# Fitting a minibinder to protein LURP-one-related 8

How does a small protein cover exposed aromatic rings while also satisfying the charges around them? This site on protein LURP-one-related 8, from the Pooideae grasses, presents a tryptophan and a phenylalanine on its strands, bordered by arginines, lysines and an aspartate-rich loop.

Target sequence: MVMAEPEETPRSQRPLAGGCAVAGDPSQPAAATPRRLTVWCKSLVFRGDGYTVFDDADGRMVFRVDNYGVGPGSMALMDHAGRVLLTVRRRQRKMLSLMPETWEVYNGDVDDDSNSNDGHGEPHLMMRATKDLGRSNCTASVHAVDEPQLYRLSWSRREEFSRIYRHSSTGDETLIAEVRRKRGGPEKATLLGKDVLSLVVQPGMDLAITMAMLMISNSYR

Starting 67-residue minibinder: MSEEYIILAIEREDGSYFLLIAEAEDGDNFYPIEVPAEELEEKLDKMLDIAEKSDLSPAEIIEEVEQ

Computed backbone of the complex, before any changes:
């Protein structure tokens, strides 16, 4: 280790030169750029539904999604090596019910249900989402340290997009992810089929949770 | 076993592409090649032609396309 750094010189005093008397200055700039991913909806080739997700920066697989679950509406989001990161489960859907569909997203593989729930409530529940009746929207609540973080998942079949907004404490919404089919480019781009989507995620957002939200919204498109 | 393939293209923000190929029976194992935009049609055509006419592995197909 270099001895470093010279010095912590102004550090100790650091701050204060002055201006920084503020504890908890969160001036941690998000130096990272948005993540751009390509999502292939596997319905064209495999016998079941699923997704494969690639990082546009290096072409490498980031996620696999497989519906080897128990029953309809359950999917496992996995890393590139097949380790289950999240389980996305549709709850209690009744065809004749007017109640909105709900979704639960659990940390890890819930095939260990007797153990993965840790028995006492929802220790592994990461997110719950509810489809808004009569709208192309879901409202999602993601567990966080102090209070749940709220999101709105929105999509349009006609305009072929899906968007995820995060609610701030001030009531404003910030767009944190968007999915669309890219248009334009070489004529052969149309050979990629409608099942290939572009996903853009703003810096700082957990990619796995974002993908789970899109799996939920894409189930309605 | 290698006679059916899945071929995808990823358009990058700068306009270049990754072409990806996998065996259909093993659609979780894609092999990428980076392709400038001006070469996409040529490389995609070549990849499709090789895939239709041969039993080469995805890696061998990539090697042929890169020639």
């Amino acid at each position: 280790m270099v001895m470093a750094e010279p010095e912590e010189t102004p550090r100790s005093q650091r701050p204060l030169a002055g201006g920084c008397a503020v504890a908890g200055d969160p001036s941690q700039p998000a130096a990272a750029t948005p993540r751009r991913l390509t999502v292939w909806c596997k319905s064209l080739v495999f016998r079941g539904d699923g997704y494969t997700v690639f990082d546009d920066a290096d072409g490498r697989m980031v996620f696999r999604v497989d519906n080897y679950g128990v029953g309809p509406g359950s999917m496992a989001l996995m890393d590139h090596a097949g380790r289950v990161l999240l389980t996305v489960r549709r709850r209690q859907r009744k065809m004749l019910s007017l109640m909105p569909e709900t979704w639960e997203v659990y940390n890890g593989d819930v095939d260990d249900d007797s153990n993965s729930n840790d028995g006492h409530g929802e220790p592994h529940l990461m997110m719950r989402a509810t489809k808004d009746l009569g709208r192309s929207n879901c409202t999602a609540s993601v567990h966080a340290v102090d209070e749940p973080q709220l999101y709105r998942l929105s999509w349009s079949r006609r305009e072929e997009f899906s968007r995820i907004y995060r609610h701030s404490s001030t009531g404003d919404e910030t767009l944190i992810a968007e999915v669309r089919r890219k248009r334009g480019g070489p004529e052969k781009a149309t050979l990629l089929g409608k099942d290939v989507l572009s996903l853009v995620v703003q810096p700082g957002m957990d990619l796995a949770i974002t993908m789970a939200m899109l799996m939920i919204s894409n189930s309605y498109r | 076993m290698s006679e059916e393939y899945i071929i995808l293209a990823i358009e990058r923000e700068d306009g270049s592409y990754f072409l990806l190929i996998a065996e259909a029976e093993d659609g979780d194992n894609f092999y990428p090649i980076e392709v400038p935009a001006e070469e996409l049609e040529e490389k995609l055509d070549k990849m499709l032609d090789i895939a239709e006419k041969s039993d080469l592995s995805p890696a061998e197909i990539i090697e042929e396309v890169e020639q």

All structures and outcomes here come from computational prediction, and none has been checked by experiment. Each candidate is compared with its parent, the best design up to that point.

## The binder's loop, helix and first strand

Q: What does D28N do in the binder loop after the second strand?

A: It is predicted to be neutral and is not kept. Aspartate and asparagine both rest against target R64, suggesting that the negative charge adds little in this pose.

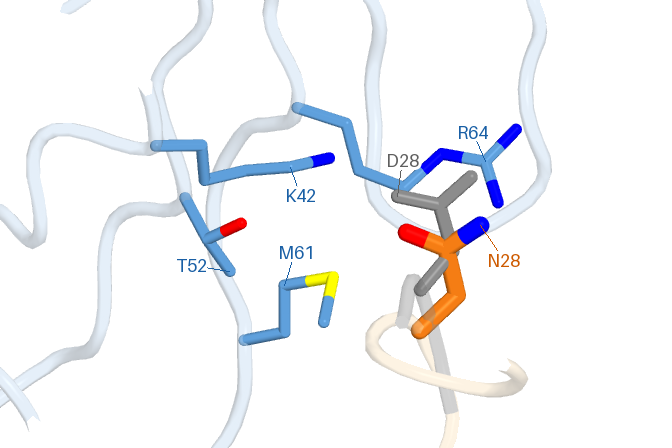
Binder mutation D28N, with the old side chain in gray, the new one in orange, and target K42, T52, M61 and R64 in blue. Throughout, dashed lines are the polar contacts of just the one model drawn; some don't hold up in repeat predictions, and the text doesn't count them.

Q: How does L44Y, in the binder's first helix, fare?

A: It comes out level in the prediction, so leucine stays. L44 lies against target K188, and the larger tyrosine also reaches target L192, but the added contact brings no evident benefit.

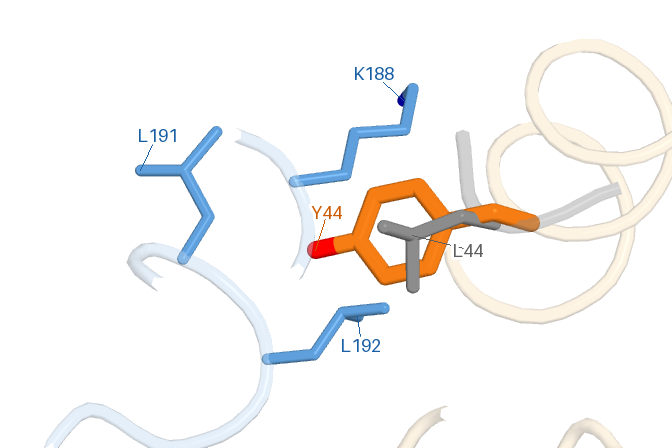
L44Y beside target K188, L191 and L192.

Q: What follows from L8G in the first strand?

A: Predicted binding is about the same, and the parent stands. Leucine covers target W40 and F54, whereas glycine only grazes target W40 and L192. Binder L20 gains contact with W40 as binder I6 loses it, so repacking may compensate for the missing side chain.

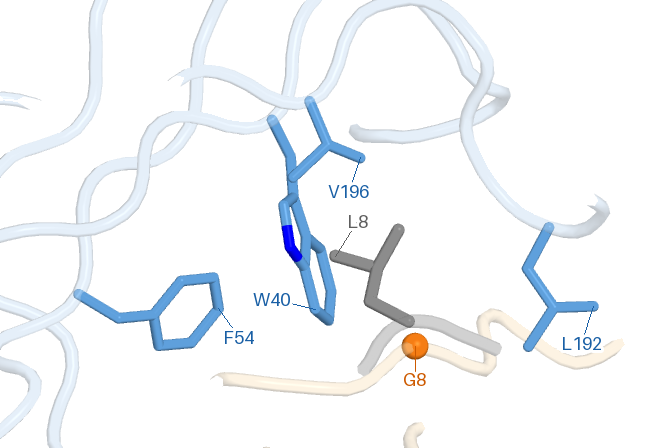
L8G with target W40, F54, L192 and V196.

Q: What happens when A9P, I10L, E23R and L48A are combined?

A: They are predicted to impair binding and are dropped. In the parent, I10 sits against target T38, F54 and D56, A9 brushes target L192, and E23 and L48 make no lasting contact. The candidate cannot be placed reliably. Proline lacks a backbone NH and may disturb the first strand, though its effect is not isolated.

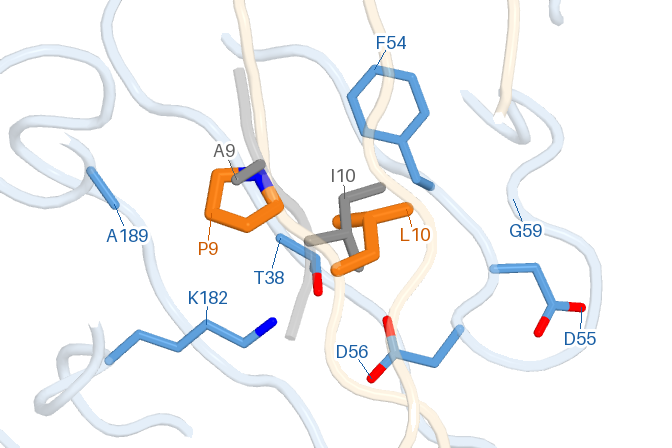
I10L and A9P near target T38, F54, D56 and K182.

Q: What is the effect of shortening a first-strand side chain with E11D?

A: E11D is predicted to improve binding, and this candidate becomes the parent. Glutamate only skims target D56 and K182, while aspartate forms a salt bridge with K182 as the binder shifts. The charge is unchanged, so the gain plausibly comes from where the shorter side chain holds its carboxylate.

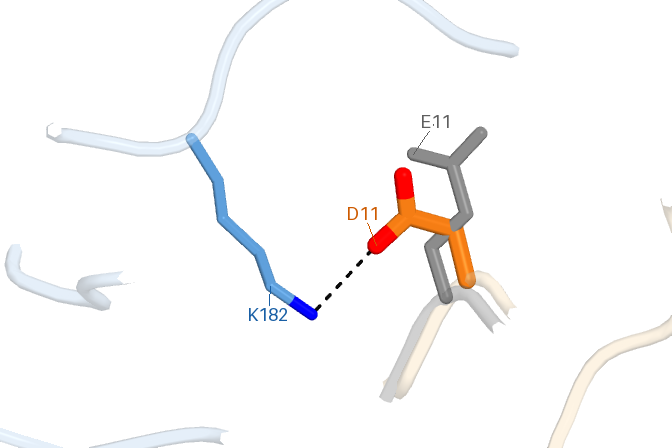
E11D beside target K182.

Q: How does G27T, in the binder's loop, compare?

A: It comes out far ahead in the prediction and is carried forward with D11. Glycine makes only glancing contact with target T52. Threonine leans on target W40 and hydrogen bonds to target K42, its methyl and hydroxyl groups apparently suiting this boundary between ring and charge. The pose also moves: binder L20 gains contact with target G59, and binder D28 loses a salt bridge to K42.

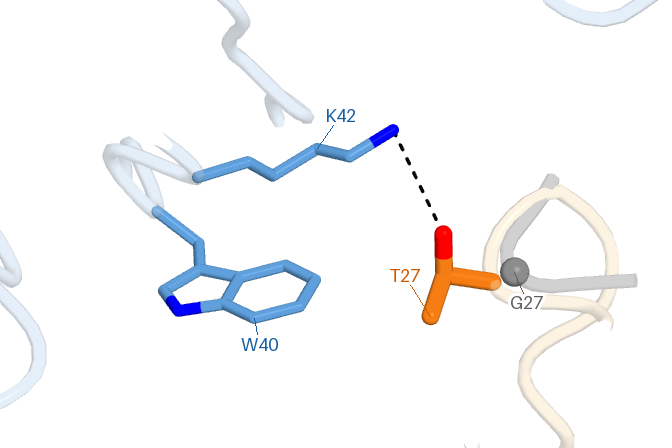
G27T with target W40 and K42.

Q: Does the nearby mutation E25S matter?

A: It is predicted to be neutral and is not retained. Neither glutamate nor serine makes steady contact with the target, which probably explains why the charge is dispensable.

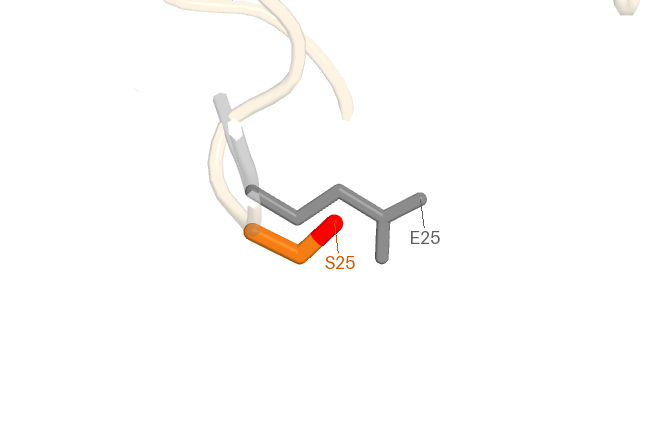
E25S, with no target residue close enough to be drawn.

## The aromatic patch and its charged border

Q: What comes of I10V, R12E, F30I and E41I together?

A: The candidate is expected to be a much weaker binder and is discarded. In the parent, I10 and F30 share target F54, F30 also meets target W40, R12 hydrogen bonds to the backbone of target D56 and A57, and E41 pairs with target K188. No dependable pose remains. Smaller nonpolar groups and a charge reversal beside an acidic loop could both contribute.

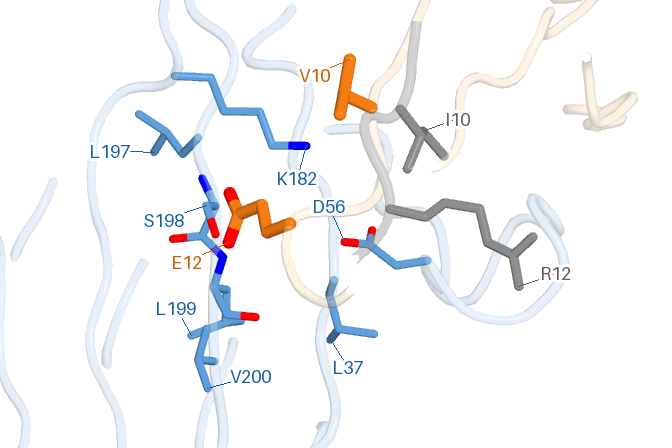
I10V and R12E laid onto the parent's pose, near target L37, D56, K182 and S198.

Q: How does D28N behave now that the parent carries D11 and T27?

A: Again it is predicted to be neutral, and aspartate stays. The salt bridge from D28 to target R64 becomes a hydrogen bond from N28, with the side chains still touching. An uncharged polar partner seems sufficient for this arginine.

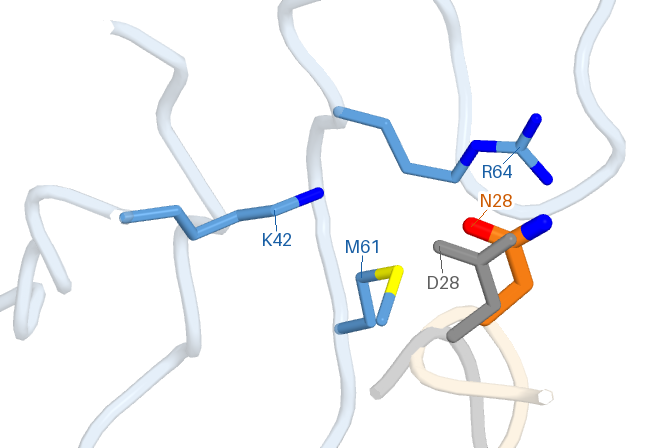
D28N with target K42, M61 and R64.

Q: What about I7E, L8H, D28L and E41Q?

A: This set is predicted to be strongly deleterious and is not adopted. The parent's I7 lightly touches target T190 and L191, L8 covers target W40 and F54, and D28 and E41 form salt bridges with target R64 and K188. The candidate's placement is uncertain, perhaps because the strand becomes more polar just as those charge pairs are removed.

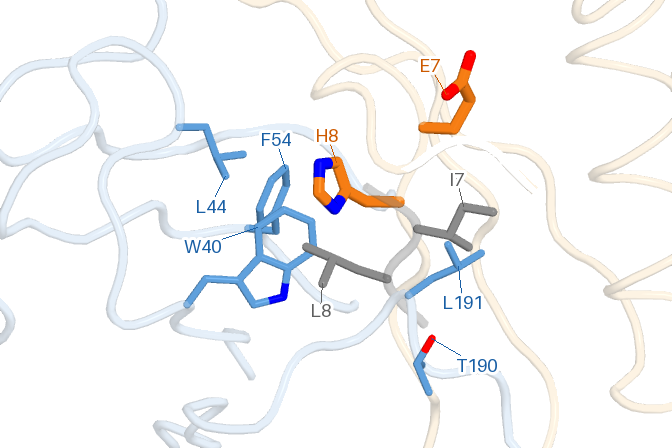
L8H and I7E near target W40, F54, T190 and L191.

Q: Where do L20H, T27D, D28W and L44M leave the design?

A: It falls far behind in the prediction, so the parent remains. In a shifted pose, D27 trades threonine's contact with target W40 for salt bridges to target K42 and R64. W28 loses the charge pairing with R64 but spreads over target M61, R64, M78, H80 and G82. H20 adds a hydrogen bond to the backbone of target G59, and M44 keeps leucine's partners. These contacts do not readily explain the setback, although leaving W40 may be part of it.

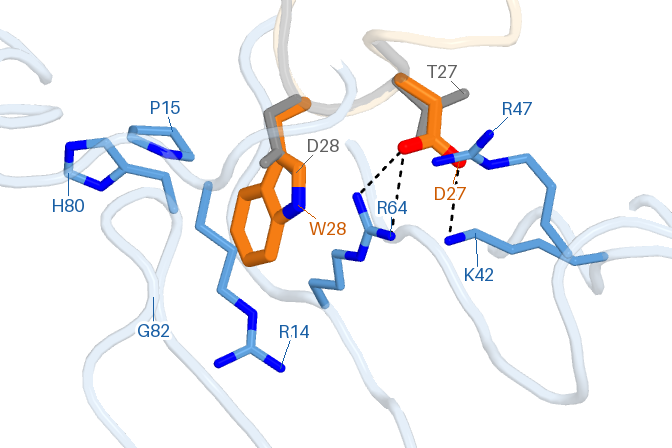
D28W and T27D, with the old binder laid onto the new pose, near target K42, R64, H80 and G82.

Q: How do I6F, L8K, I10H and E41D act together?

A: They are predicted to impair binding severely and are set aside. The parent's I6, L8 and I10 form a nonpolar row across target W40, F54 and T38, while E41 pairs with target K188. The candidate has no trustworthy pose. Since glycine is tolerated at position 8 in the starting design, burying lysine's charge is a likelier cost there than losing leucine, but the other mutations may matter too.

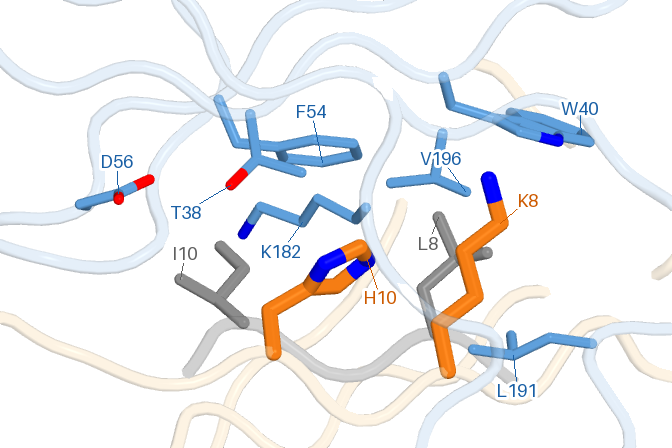
I10H and L8K laid onto the parent's pose, near target T38, W40, F54 and D56.

Q: What results from I10L, R12Y, T27V and D28L?

A: A much weaker binder is expected, and none of these is kept. They replace residues that touch target T38, F54 and D56 (I10), hydrogen bond to the target backbone (R12) and to target K42 (T27), and pair with target R64 (D28). New contacts cannot be assigned with confidence. Making this border greasier may leave the target's polar groups without partners.

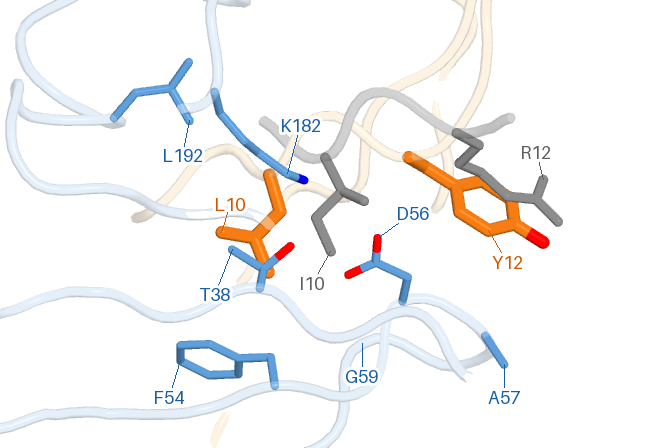
I10L and R12Y with target T38, F54, D56 and A57.

Q: How does a candidate with R12Q, E13W, D28N and L44F perform?

A: The prediction puts it far behind the parent, which stays. E13 originally forms a salt bridge with target R36, R12 holds the backbone of target D56 and A57, and L44 lies along target K188 and A189. No clear arrangement emerges afterward. D28N alone is neutral in this parent, which points to the other mutations or to the combination.

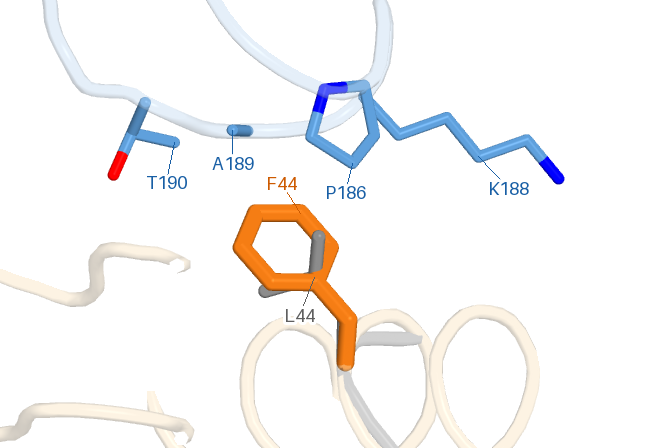
L44F laid onto the parent's pose, beside target P186, K188, A189 and T190.

## Across the binder's sheet and helix

Q: What do I6W, A9Y, L20H and P32Q do?

A: Together they are predicted to be highly deleterious and are dropped. In the parent, I6 meets target W40, L20 meets target F54 and G59, P32 grazes G59, and A9 has no stable partner. The candidate finds no convincing pose. Bulkier side chains may crowd the sheet, but no single mutation can be blamed.

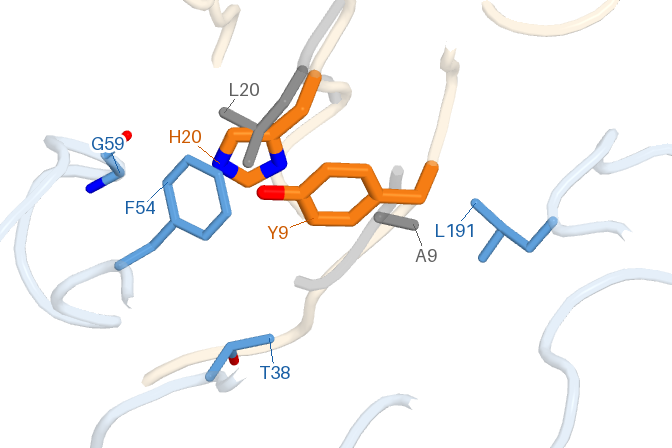
A9Y and L20H laid onto the parent's pose, near target T38, F54, G59 and L191.

Q: What does P32R do alone in the third strand?

A: It is predicted to impair binding greatly, so proline stays. P32 scarcely reaches target G59, yet with arginine the binder cannot be positioned reliably. So faint a contact does not explain the loss. Proline may help shape the strand, or the space may be too tight for arginine.

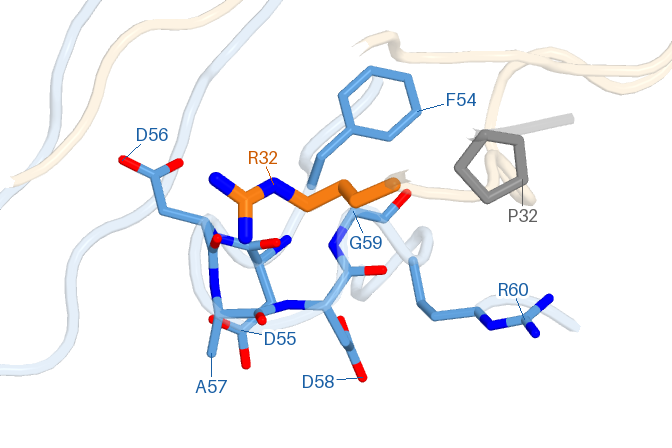
P32R laid onto the parent's pose, beside target residues F54 through R60.

Q: What is the outcome of I6V, L8I, F18I and L40I?

A: The combination is predicted to be beneficial and becomes the parent. V6 keeps target W40 and adds target F46, while I8 still covers target W40 and F54. I18 retains target D58 and G59 but releases A57, and I40 stays against target P186. Binder E41 now touches P186 too, and binder T27 loses its hydrogen bond to target K42. The new residues are all nonpolar and beta-branched, a shape that favors strands and may help at positions 6, 8 and 18, though their separate effects are unknown.

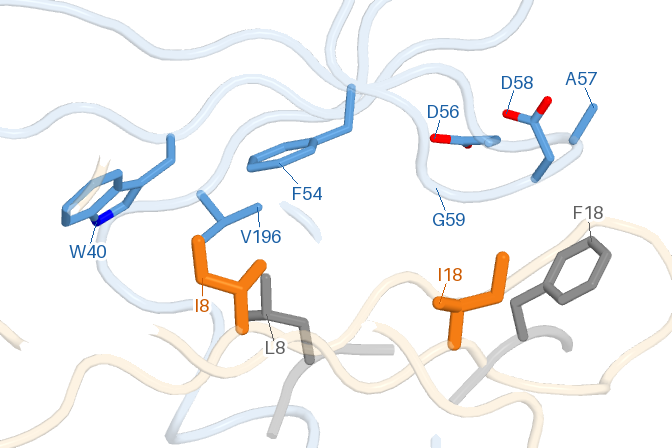
F18I and L8I near target W40, F54, A57, D58 and G59.

Q: How do L20T, T27W, Y31T and L44D compare with this parent?

A: They come out far behind in the prediction and are not kept. The threonines lose the contacts of L20 with target F54 and of Y31 with target A17. W27 keeps target W40 and also touches K42. D44 gives up target L192 while gaining target P186 and a hydrogen bond to the backbone of A189. Elsewhere, binder R12 loses its bond to target D56, and binder E41 leaves P186. Lost nonpolar contact may outweigh the additions.

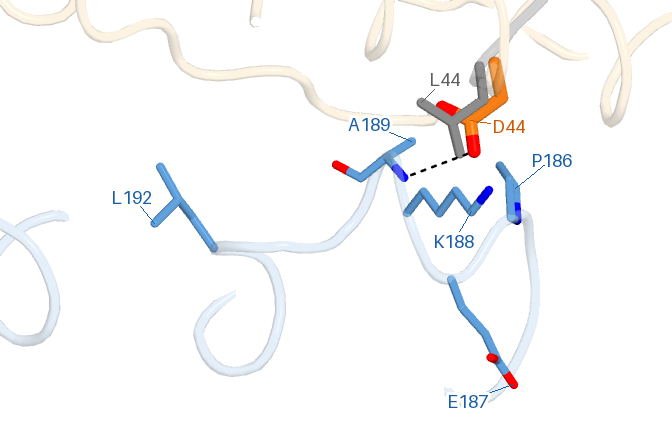
L44D with target P186, E187, K188, A189 and L192.

## The whole interface

The best design carries I6V, L8I, E11D, F18I, G27T and L40I, and it is expected to be a much stronger binder than the starting design, with a confidently modelled interface.

Final sequence: MSEEYVIIAIDREDGSYILLIAEAEDTDNFYPIEVPAEEIEEKLDKMLDIAEKSDLSPAEIIEEVEQ

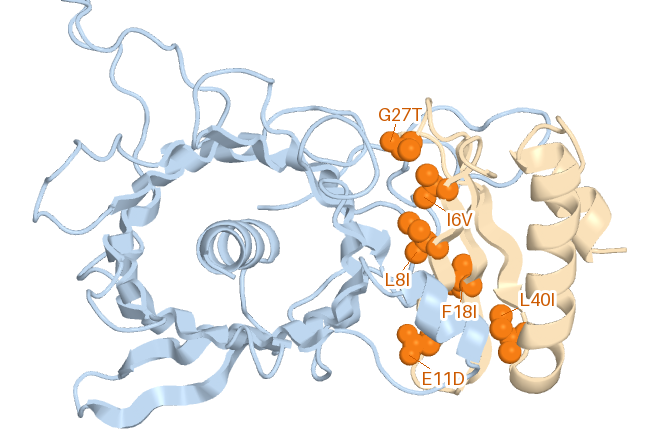
The final complex, with the target in pale blue, the binder in pale orange, and side chains that differ from the start as orange spheres.

The predictions favor a nonpolar face over target T38, W40, F46 and F54, supplied by binder V6, I8, I10, L20, A24 and F30, with compact, branched side chains along the first strand. On the helix, nonpolar I40 and L44 lie against the target stretch from P186 to L192.

At the border, the best-supported choices are a short acid at binder position 11, paired with target K182, and threonine at 27, against target W40. That threonine's hydrogen bond is absent from the best design and appears dispensable. Binder R12 holds the backbone of the target's acidic loop, while binder E13, D28 and D45 pair with target R36, R64 and K188. Asparagine serves about as well at 28.

The predictions disfavor arginine in place of binder P32. With less certainty, because the mutations come in groups, they also argue against polar or bulky residues on the nonpolar face and against replacing the polar border with hydrophobic side chains, even when that adds contacts.